Q: The target is limonene hydroxylase from Pseudomonadota, possibly a single domain of it.

Target sequence: MVGGSNVAFYKQLKAAGINLKKQTLMTISVTEDEIVGIGGENIAGAYACMKYFQSLDNPNNKAFVAAFKKMFGEKSVIGDVTQAAYLGPWLWKLTVEKAGSFDIDKIAVASGGVVFDKAPEGYVRIHNTNHHLWSRTRIGLAQEDGQFKVVYETPDLIEPNPFPVGYQ

Starting minibinder: QTPFEELFEFFAKLAETVGEKGLKAMVDLFPVESPTFRFPMRLAAVPQDGMSPSVRRALRILKRLLEEKAEEYRRRHQ

Predicted starting complex, target first:
């Protein structure tokens, strides 16, 4: 978790009703992929702050998970990094469609503000100037089966910050 | 049609239209520090049995471009 993400993570824990003074909090920066090797029983009870968890309960994510498992095996898991990488090709496709052209200068101009409302993580939008994504941030509680239970989701999209706050 | 088949058909058409240099220009549009564009995609590991030659070619080109971008990022952040 990057420096600015630490502040946001603490605020989101508080918003989710987690009281750090009443319990020992263990936070992790690993996804479902790493938990396969760690073992779910060894990390259950830790919190993670991610844009995506495989367990998200929406139709687009269910379709994505099913297609992914069909392609890579039923035992496959899907972490935040994998879903983020899946978004890239879709965002290129949607940007080309918005531009109506394969001209790279027109595509670059069209890229700001492109929306992918069928993303597995939910609605995301390309930031007009830094080309990172407006997206929701979530807190997941690690379970013994190696999945996360989502316990908090931001009510609004979060503006992407490519520069960590910790040095400002 | 699965979401992956839709993407593969799009990238095959794109690769045929713009060539490898055009694909590289598109890969370079997005910031290298973005998690979306930092790591090789699992799409590069997709079994290619039953795919058309144009899809296979497009996926090989994309795999190489994304691996180059990921390697460049790793070198700057070792």
């Amino acid at each position: 978790m990057v420096g600015g993400s630490n502040v946001a993570f603490y605020k989101q824990l508080k918003a989710a009703g987690i009281n750090l003074k009443k319990q020992t909090l263990m936070t992790i920066s690993v996804t479902e992929d790493e938990i396969v090797g760690i073992g779910g029983e060894n990390i259950a009870g830790a919190y993670a702050c991610m844009k995506y968890f495989q367990s998200l309960d929406n139709p687009n994510n269910k379709a994505f998970v099913a297609a992914f498992k069909k392609m890579f095996g039923e035992k496959s898991v899907i972490g935040d990094v994998t879903q983020a990488a899946y978004l890239g090709p879709w965002l290129w496709k949607l940007t080309v469609e918005k531009a109506g052209s394969f001209d790279i200068d027109k595509i670059a101009v069209a890229s700001g503000g492109v929306v992918f409302d069928k993303a597995p993580e939910g609605y995301v939008r390309i930031h007009n100037t830094n080309h990172h994504l407006w997206s929701r941030t979530r807190i997941g509680l690690a379970q013994e089966d190696g999945q996360f239970k989502v316990v908090y989701e931001t009510p609004d999209l979060i503006e992407p910050n490519p520069f960590p706050v910790g040095y400002q | 049609q699965t979401p992956f088949e839709e993407l593969f058909e799009f990238f095959a058409k794109l690769a045929e239209t713009v060539g490898e240099k055009g694909l590289k220009a598109m890969v370079d549009l997005f910031p290298v520090e973005s998690p979306t564009f930092r790591f090789p995609m699992r799409l590069a590991a997709v079994p290619q049995d039953g795919m058309s030659p144009s899809v296979r070619r497009a996926l090989r080109i994309l795999k190489r471009l994304l691996e180059e971008k990921a390697e460049e990022y790793r070198r700057r952040h070792q």

A: Every structure and binding outcome here is a computer prediction, not a measurement.

Q: How does tyrosine in place of the binder's Leu7 look for binding?

A: Very poor; predicted binding deteriorates sharply. Leu7 rests against the target's Tyr86, Pro89 and Trp90, and with tyrosine no reliable pose emerges. The ring may be too bulky there.

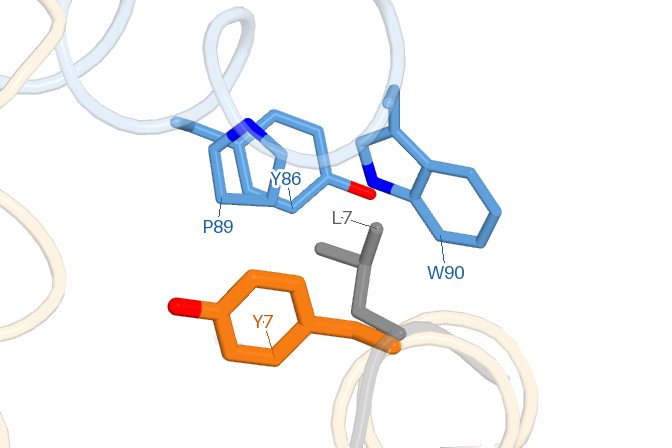
Tyrosine in place of Leu7 beside target Tyr86, Pro89 and Trp90, with the old side chain gray, the new one orange and target residues blue. These views use one predicted model apiece and draw its polar contacts as dashes; the text follows the consensus of the predictions, so the two can differ.

Q: Should leucine in place of Met26 go into affinity maturation?

A: It is optional; predicted binding seems unaffected. The side chain trades the target's Trp92 and Val96 for Ile107, and a salt bridge elsewhere disappears. Only improvements carry forward, so the starting design remains the template.

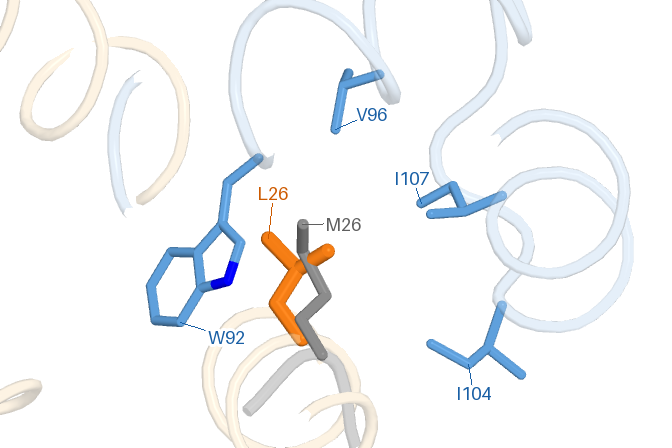
Leucine in place of Met26, with target Trp92, Val96, Ile104 and Ile107.

Q: Does leucine in place of Phe30 undermine what the template already does well?

A: No, it keeps pace in the predictions. Leucine gives up the target's Ile126 but still meets Trp92, which may be enough.

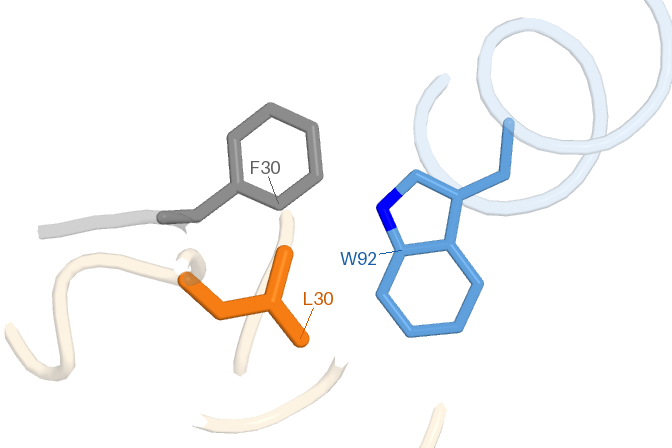
Leucine in place of Phe30 near target Trp92, with the old binder laid onto the new pose.

Q: How do tryptophan in place of Phe10 and histidine in place of Glu33 look together?

A: Unremarkable, with modelled binding about the same. Tryptophan keeps the target's Lys93 and Val96 and adds Trp92, while position 33 lets go of the target's His132. The mutations could be individually neutral or could cancel out.

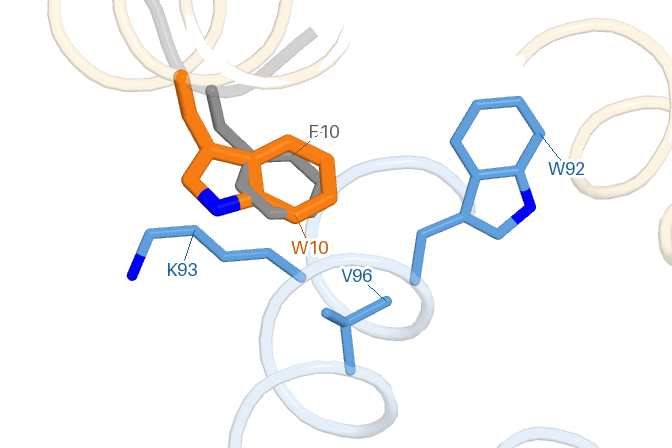
Tryptophan in place of Phe10, with target Trp92, Lys93 and Val96.

Q: Should arginine in place of Leu7 be taken forward?

A: No; it is predicted to undermine binding severely. Leucine's fit against the target's Tyr86, Pro89 and Trp90 gives way to an uncertain pose, plausibly because a long, charged side chain suits this hydrophobic patch poorly.

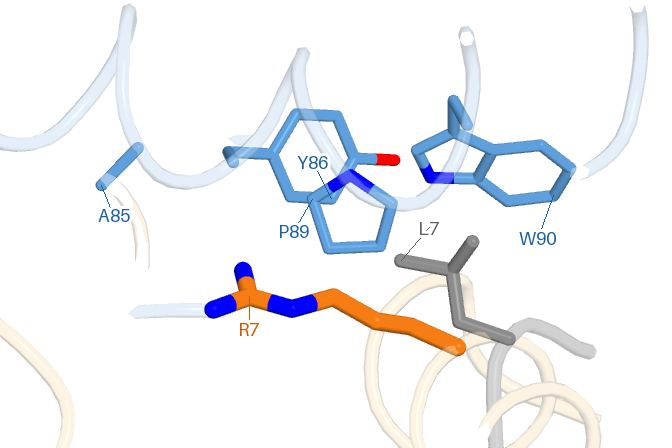
Arginine in place of Leu7, with target Ala85, Tyr86, Pro89 and Trp90.

Q: Does isoleucine in place of Thr36 cost the template anything?

A: No, computed binding holds level. Threonine sits against the target's Ala84 and Leu87, whereas isoleucine only grazes Gly88, Pro89, Leu91 and Trp92, so its extra hydrophobic surface probably goes largely unused.

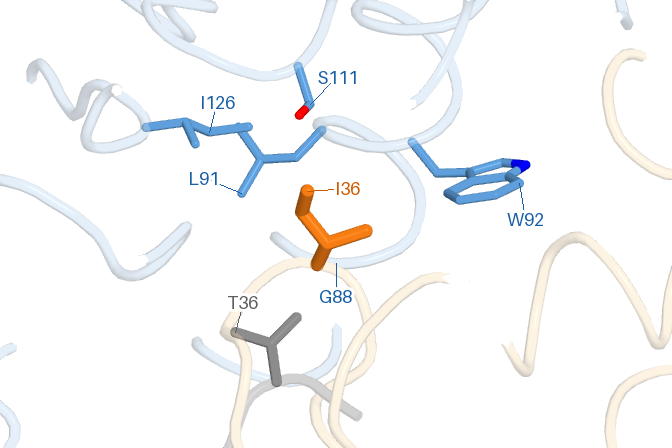
Isoleucine in place of Thr36 near target Gly88, Leu91 and Trp92, with the old binder laid onto the new pose.

Q: How does asparagine in place of Leu7 look?

A: Poor; predicted binding deteriorates. Asparagine retains the target's Pro89 and Trp90 but misses Tyr86. Its polar amide is likely an inferior partner for these rings.

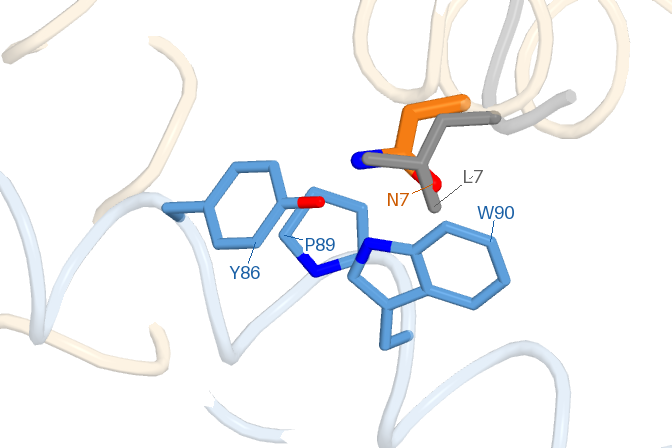
Asparagine in place of Leu7, with target Tyr86, Pro89 and Trp90.

Q: Should glutamine in place of Met41 go into affinity maturation?

A: Yes; it seems to boost predicted binding, and this variant becomes the template. Neither residue touches the target steadily, so direct contacts do not explain the gain. The pose shifts, bringing the binder's Phe30 against the target's Gly88, while the binder's Phe11 and Val27 leave the target's Trp92.

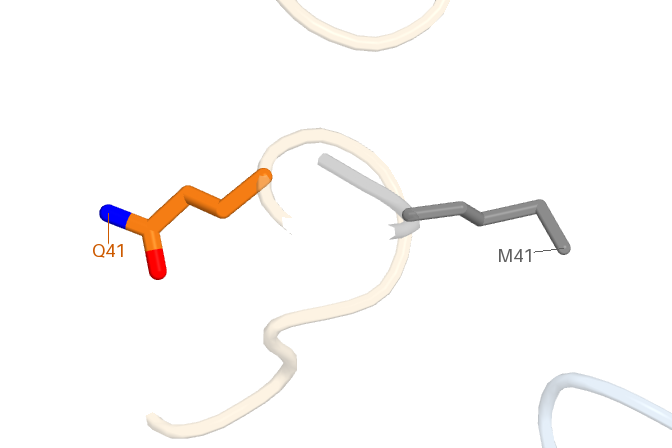
Glutamine in place of Met41, with the old binder laid onto the new pose and no target residue close enough to draw.

Q: Does methionine in place of Leu7 undermine the new template?

A: Yes, modelled binding weakens. Of the target's Tyr86, Pro89 and Trp90, methionine keeps only Pro89 as the binder shifts. The flexible chain apparently settles less well than leucine in this template.

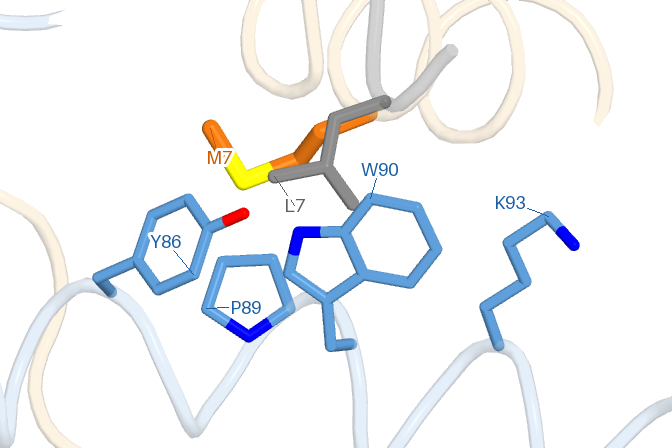
Methionine in place of Leu7, with target Tyr86, Pro89, Trp90 and Lys93.

Q: How does isoleucine in place of Phe10 look for binding?

A: Very poor; predicted binding falls steeply. Phenylalanine lies against the target's Trp92, Lys93 and Val96, and isoleucine yields no dependable pose. Since tryptophan is tolerated in the earlier pair, this position may need a broad aromatic ring.

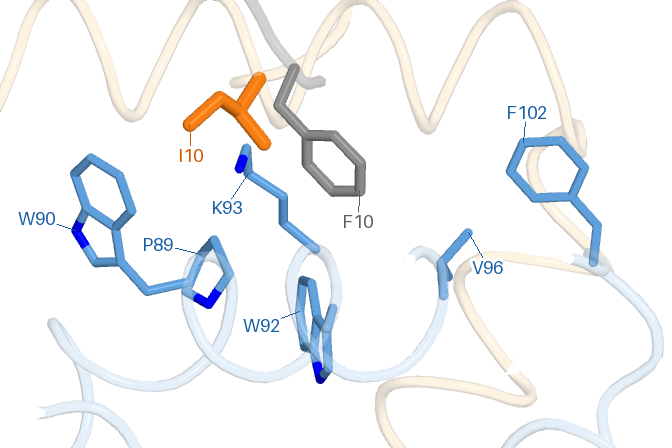
Isoleucine in place of Phe10, with target residues including Trp92, Lys93 and Val96.

Q: Should proline in place of Leu7 and isoleucine in place of Arg42 be taken forward?

A: They are optional; computed binding seems unaffected, so the template stays. Proline keeps the target's Pro89 and Trp90. Position 42 exchanges its contacts, including a salt bridge to the target's Asp33, for Val81 and Ala85. In the shifted pose, the backbone of the binder's Pro3 hydrogen-bonds to the target's Tyr86 and Trp90, perhaps offsetting the losses.

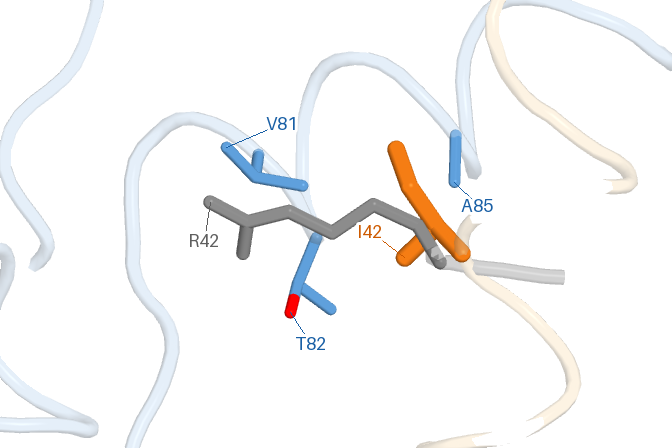
Isoleucine in place of Arg42 near target Val81, Thr82 and Ala85, with the old binder laid onto the new pose.

Q: Do glutamate in place of Phe10 and aspartate in place of Phe11 undermine the template?

A: Yes, predicted binding suffers badly, and no credible pose remains. The two rings cover the target's Pro89, Trp92, Lys93 and Val96. Burying two acids there is probably costly, though this round cannot divide the blame.

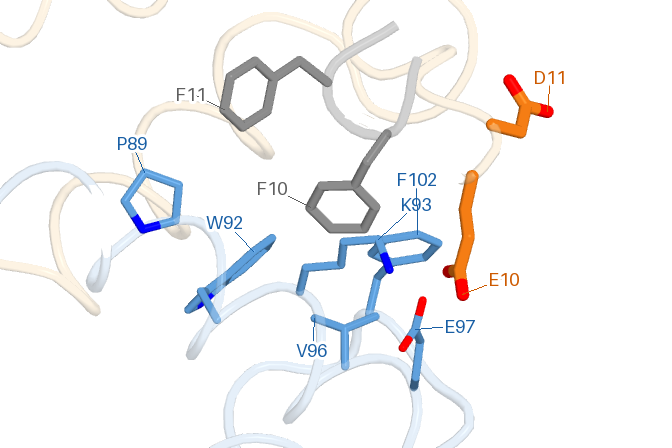
Glutamate in place of Phe10 and aspartate in place of Phe11, laid onto the earlier pose near target Pro89, Trp92, Lys93 and Val96.

Q: How does alanine in place of Phe4 look?

A: Very poor; modelled binding drops a long way. Phe4 nestles among the target's Phe64, Ala67, Phe68, Met71, Phe72 and Tyr86. Alanine holds none of them steadily and the binder shifts, suggesting that the ring is an anchor.

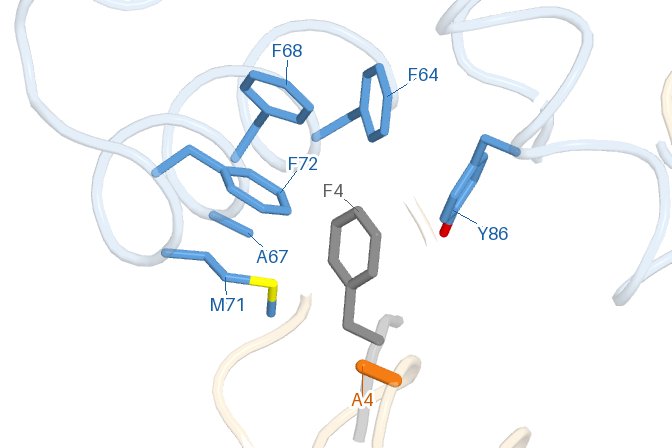
Alanine in place of Phe4, with target Phe64, Ala67, Phe68, Met71, Phe72 and Tyr86.

Q: Should phenylalanine in place of Leu29 go into affinity maturation?

A: Yes; it is expected to boost binding, and it joins Gln41 in the template. Leucine reaches only the target's Trp92, while phenylalanine adds Ile104 and Ile107. The wider hydrophobic coverage seems to outweigh losses elsewhere, including the salt bridge from binder Glu6 to target Lys93 and the contact of binder Leu7 with target Tyr86.

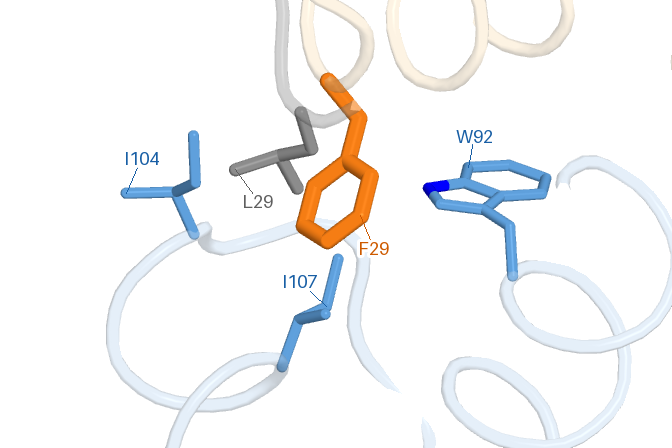
Phenylalanine in place of Leu29, with target Trp92, Ile104 and Ile107.

Q: Do glutamine in place of Arg38 and leucine in place of Pro40 undermine what the template does well?

A: No, they build on it with a large predicted gain, and both enter the template. Position 38 has no lasting target contact before or after, but Leu40 reaches the target's Pro89, which proline does not. The binder's Thr36 also gains a hydrogen bond to the backbone of the target's Ala85. Replacing proline may both add packing and steady the binder's third helix, but neither mutation is tested alone.

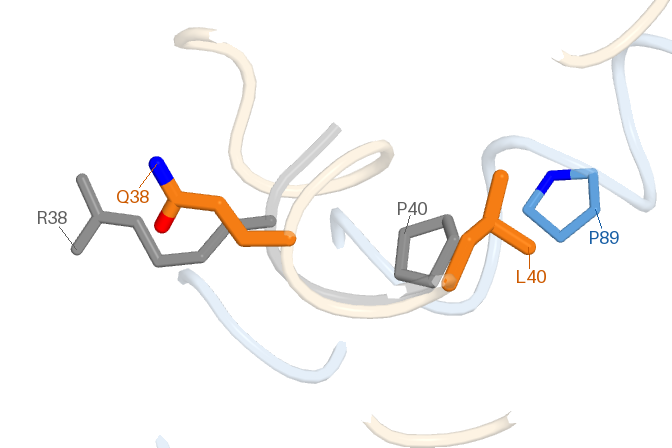
Leucine in place of Pro40 and glutamine in place of Arg38, with target Pro89.

Q: How does methionine in place of Leu7 look on this template?

A: Unremarkable, with predicted binding essentially unchanged, so leucine stays. Methionine now keeps the target's Pro89 and Trp90 and adds Tyr86. The contrast with its earlier round suggests that its fit depends on the surrounding interface.

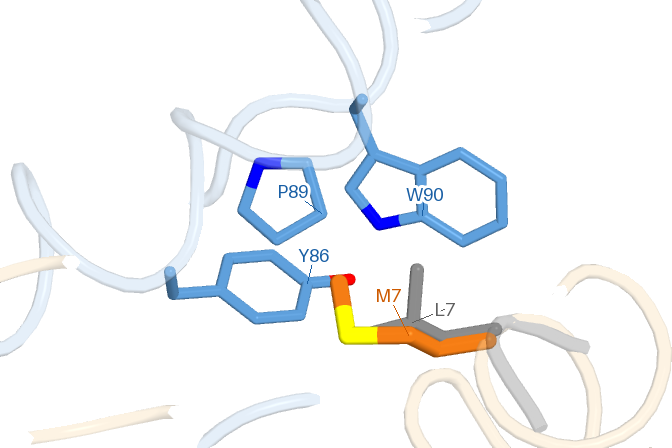
Methionine in place of Leu7, with target Tyr86, Pro89 and Trp90.

Q: Should alanine in place of Val46 be taken forward?

A: It is optional; modelled binding seems unaffected, and valine stays. This loop position loses the target's Phe72 but retains Met71, so the lost contact probably matters little.

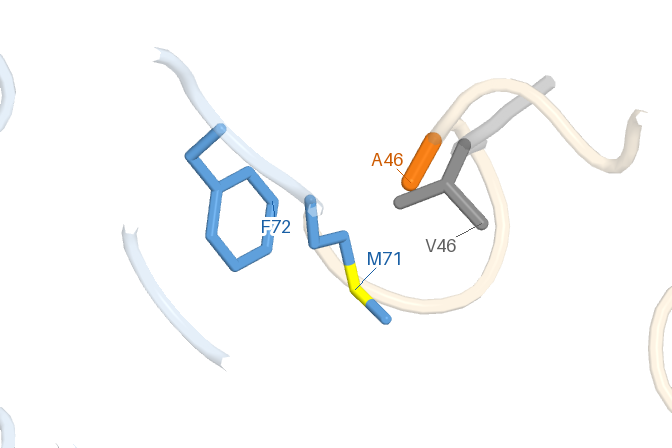
Alanine in place of Val46, with target Met71 and Phe72.

Q: Does valine in place of Glu6 set the template back?

A: No, it keeps pace in predicted binding, without being adopted. Valine preserves the contact with the target's Trp90 and forfeits a salt bridge to its Lys118, which apparently contributes little.

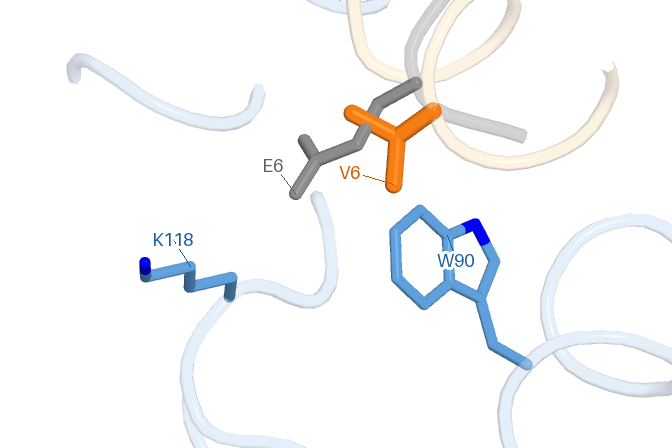
Valine in place of Glu6, with target Trp90 and Lys118.

Q: Which design ranks highest overall?

A: The one combining Phe29, Gln38, Leu40 and Gln41, which is predicted to bind far better than the start, with a confidently modelled interface.

Its sequence: QTPFEELFEFFAKLAETVGEKGLKAMVDFFPVESPTFQFLQRLAAVPQDGMSPSVRRALRILKRLLEEKAEEYRRRHQ

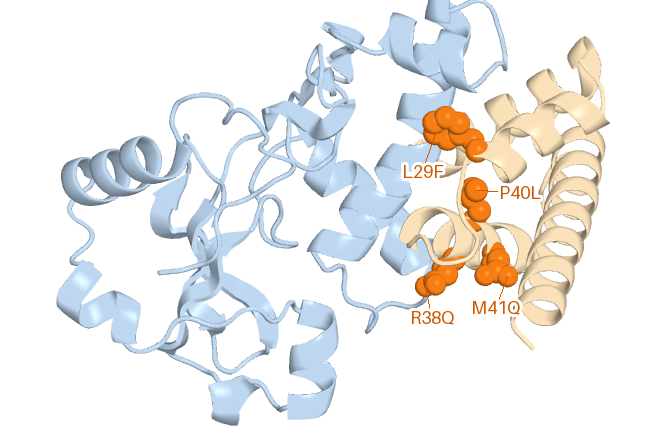
The whole final complex, with the target pale blue, the binder pale orange and side chains that differ from the start as orange spheres.

Q: What does this target want from a binder?

A: The predictions favor hydrophobic coverage of its helices. On the binder's first helix, that means Phe4 in the pocket around the target's Phe64, Phe68 and Tyr86, a medium-sized nonpolar residue such as Leu7 against the target's Pro89 and Trp90, and an aromatic ring at position 10 beside the target's Trp92 and Lys93.

Further along, they favor Phe29 against the target's Trp92 and Ile107, Leu40 against its Pro89 when paired with Gln38, and Gln41, though neither glutamine makes steady contact. The binder's Phe39 also lies across the target's Phe68, Phe72 and Tyr86, but no round tests it.

Binder positions 6, 26, 30, 36 and 46 tolerate the nonpolar replacements tried, and individual salt bridges seem dispensable. The predictions argue against shrinking Phe4 to alanine, putting a bulky ring, a charge or a polar amide at position 7, removing the ring at 10, or placing acids at both 10 and 11.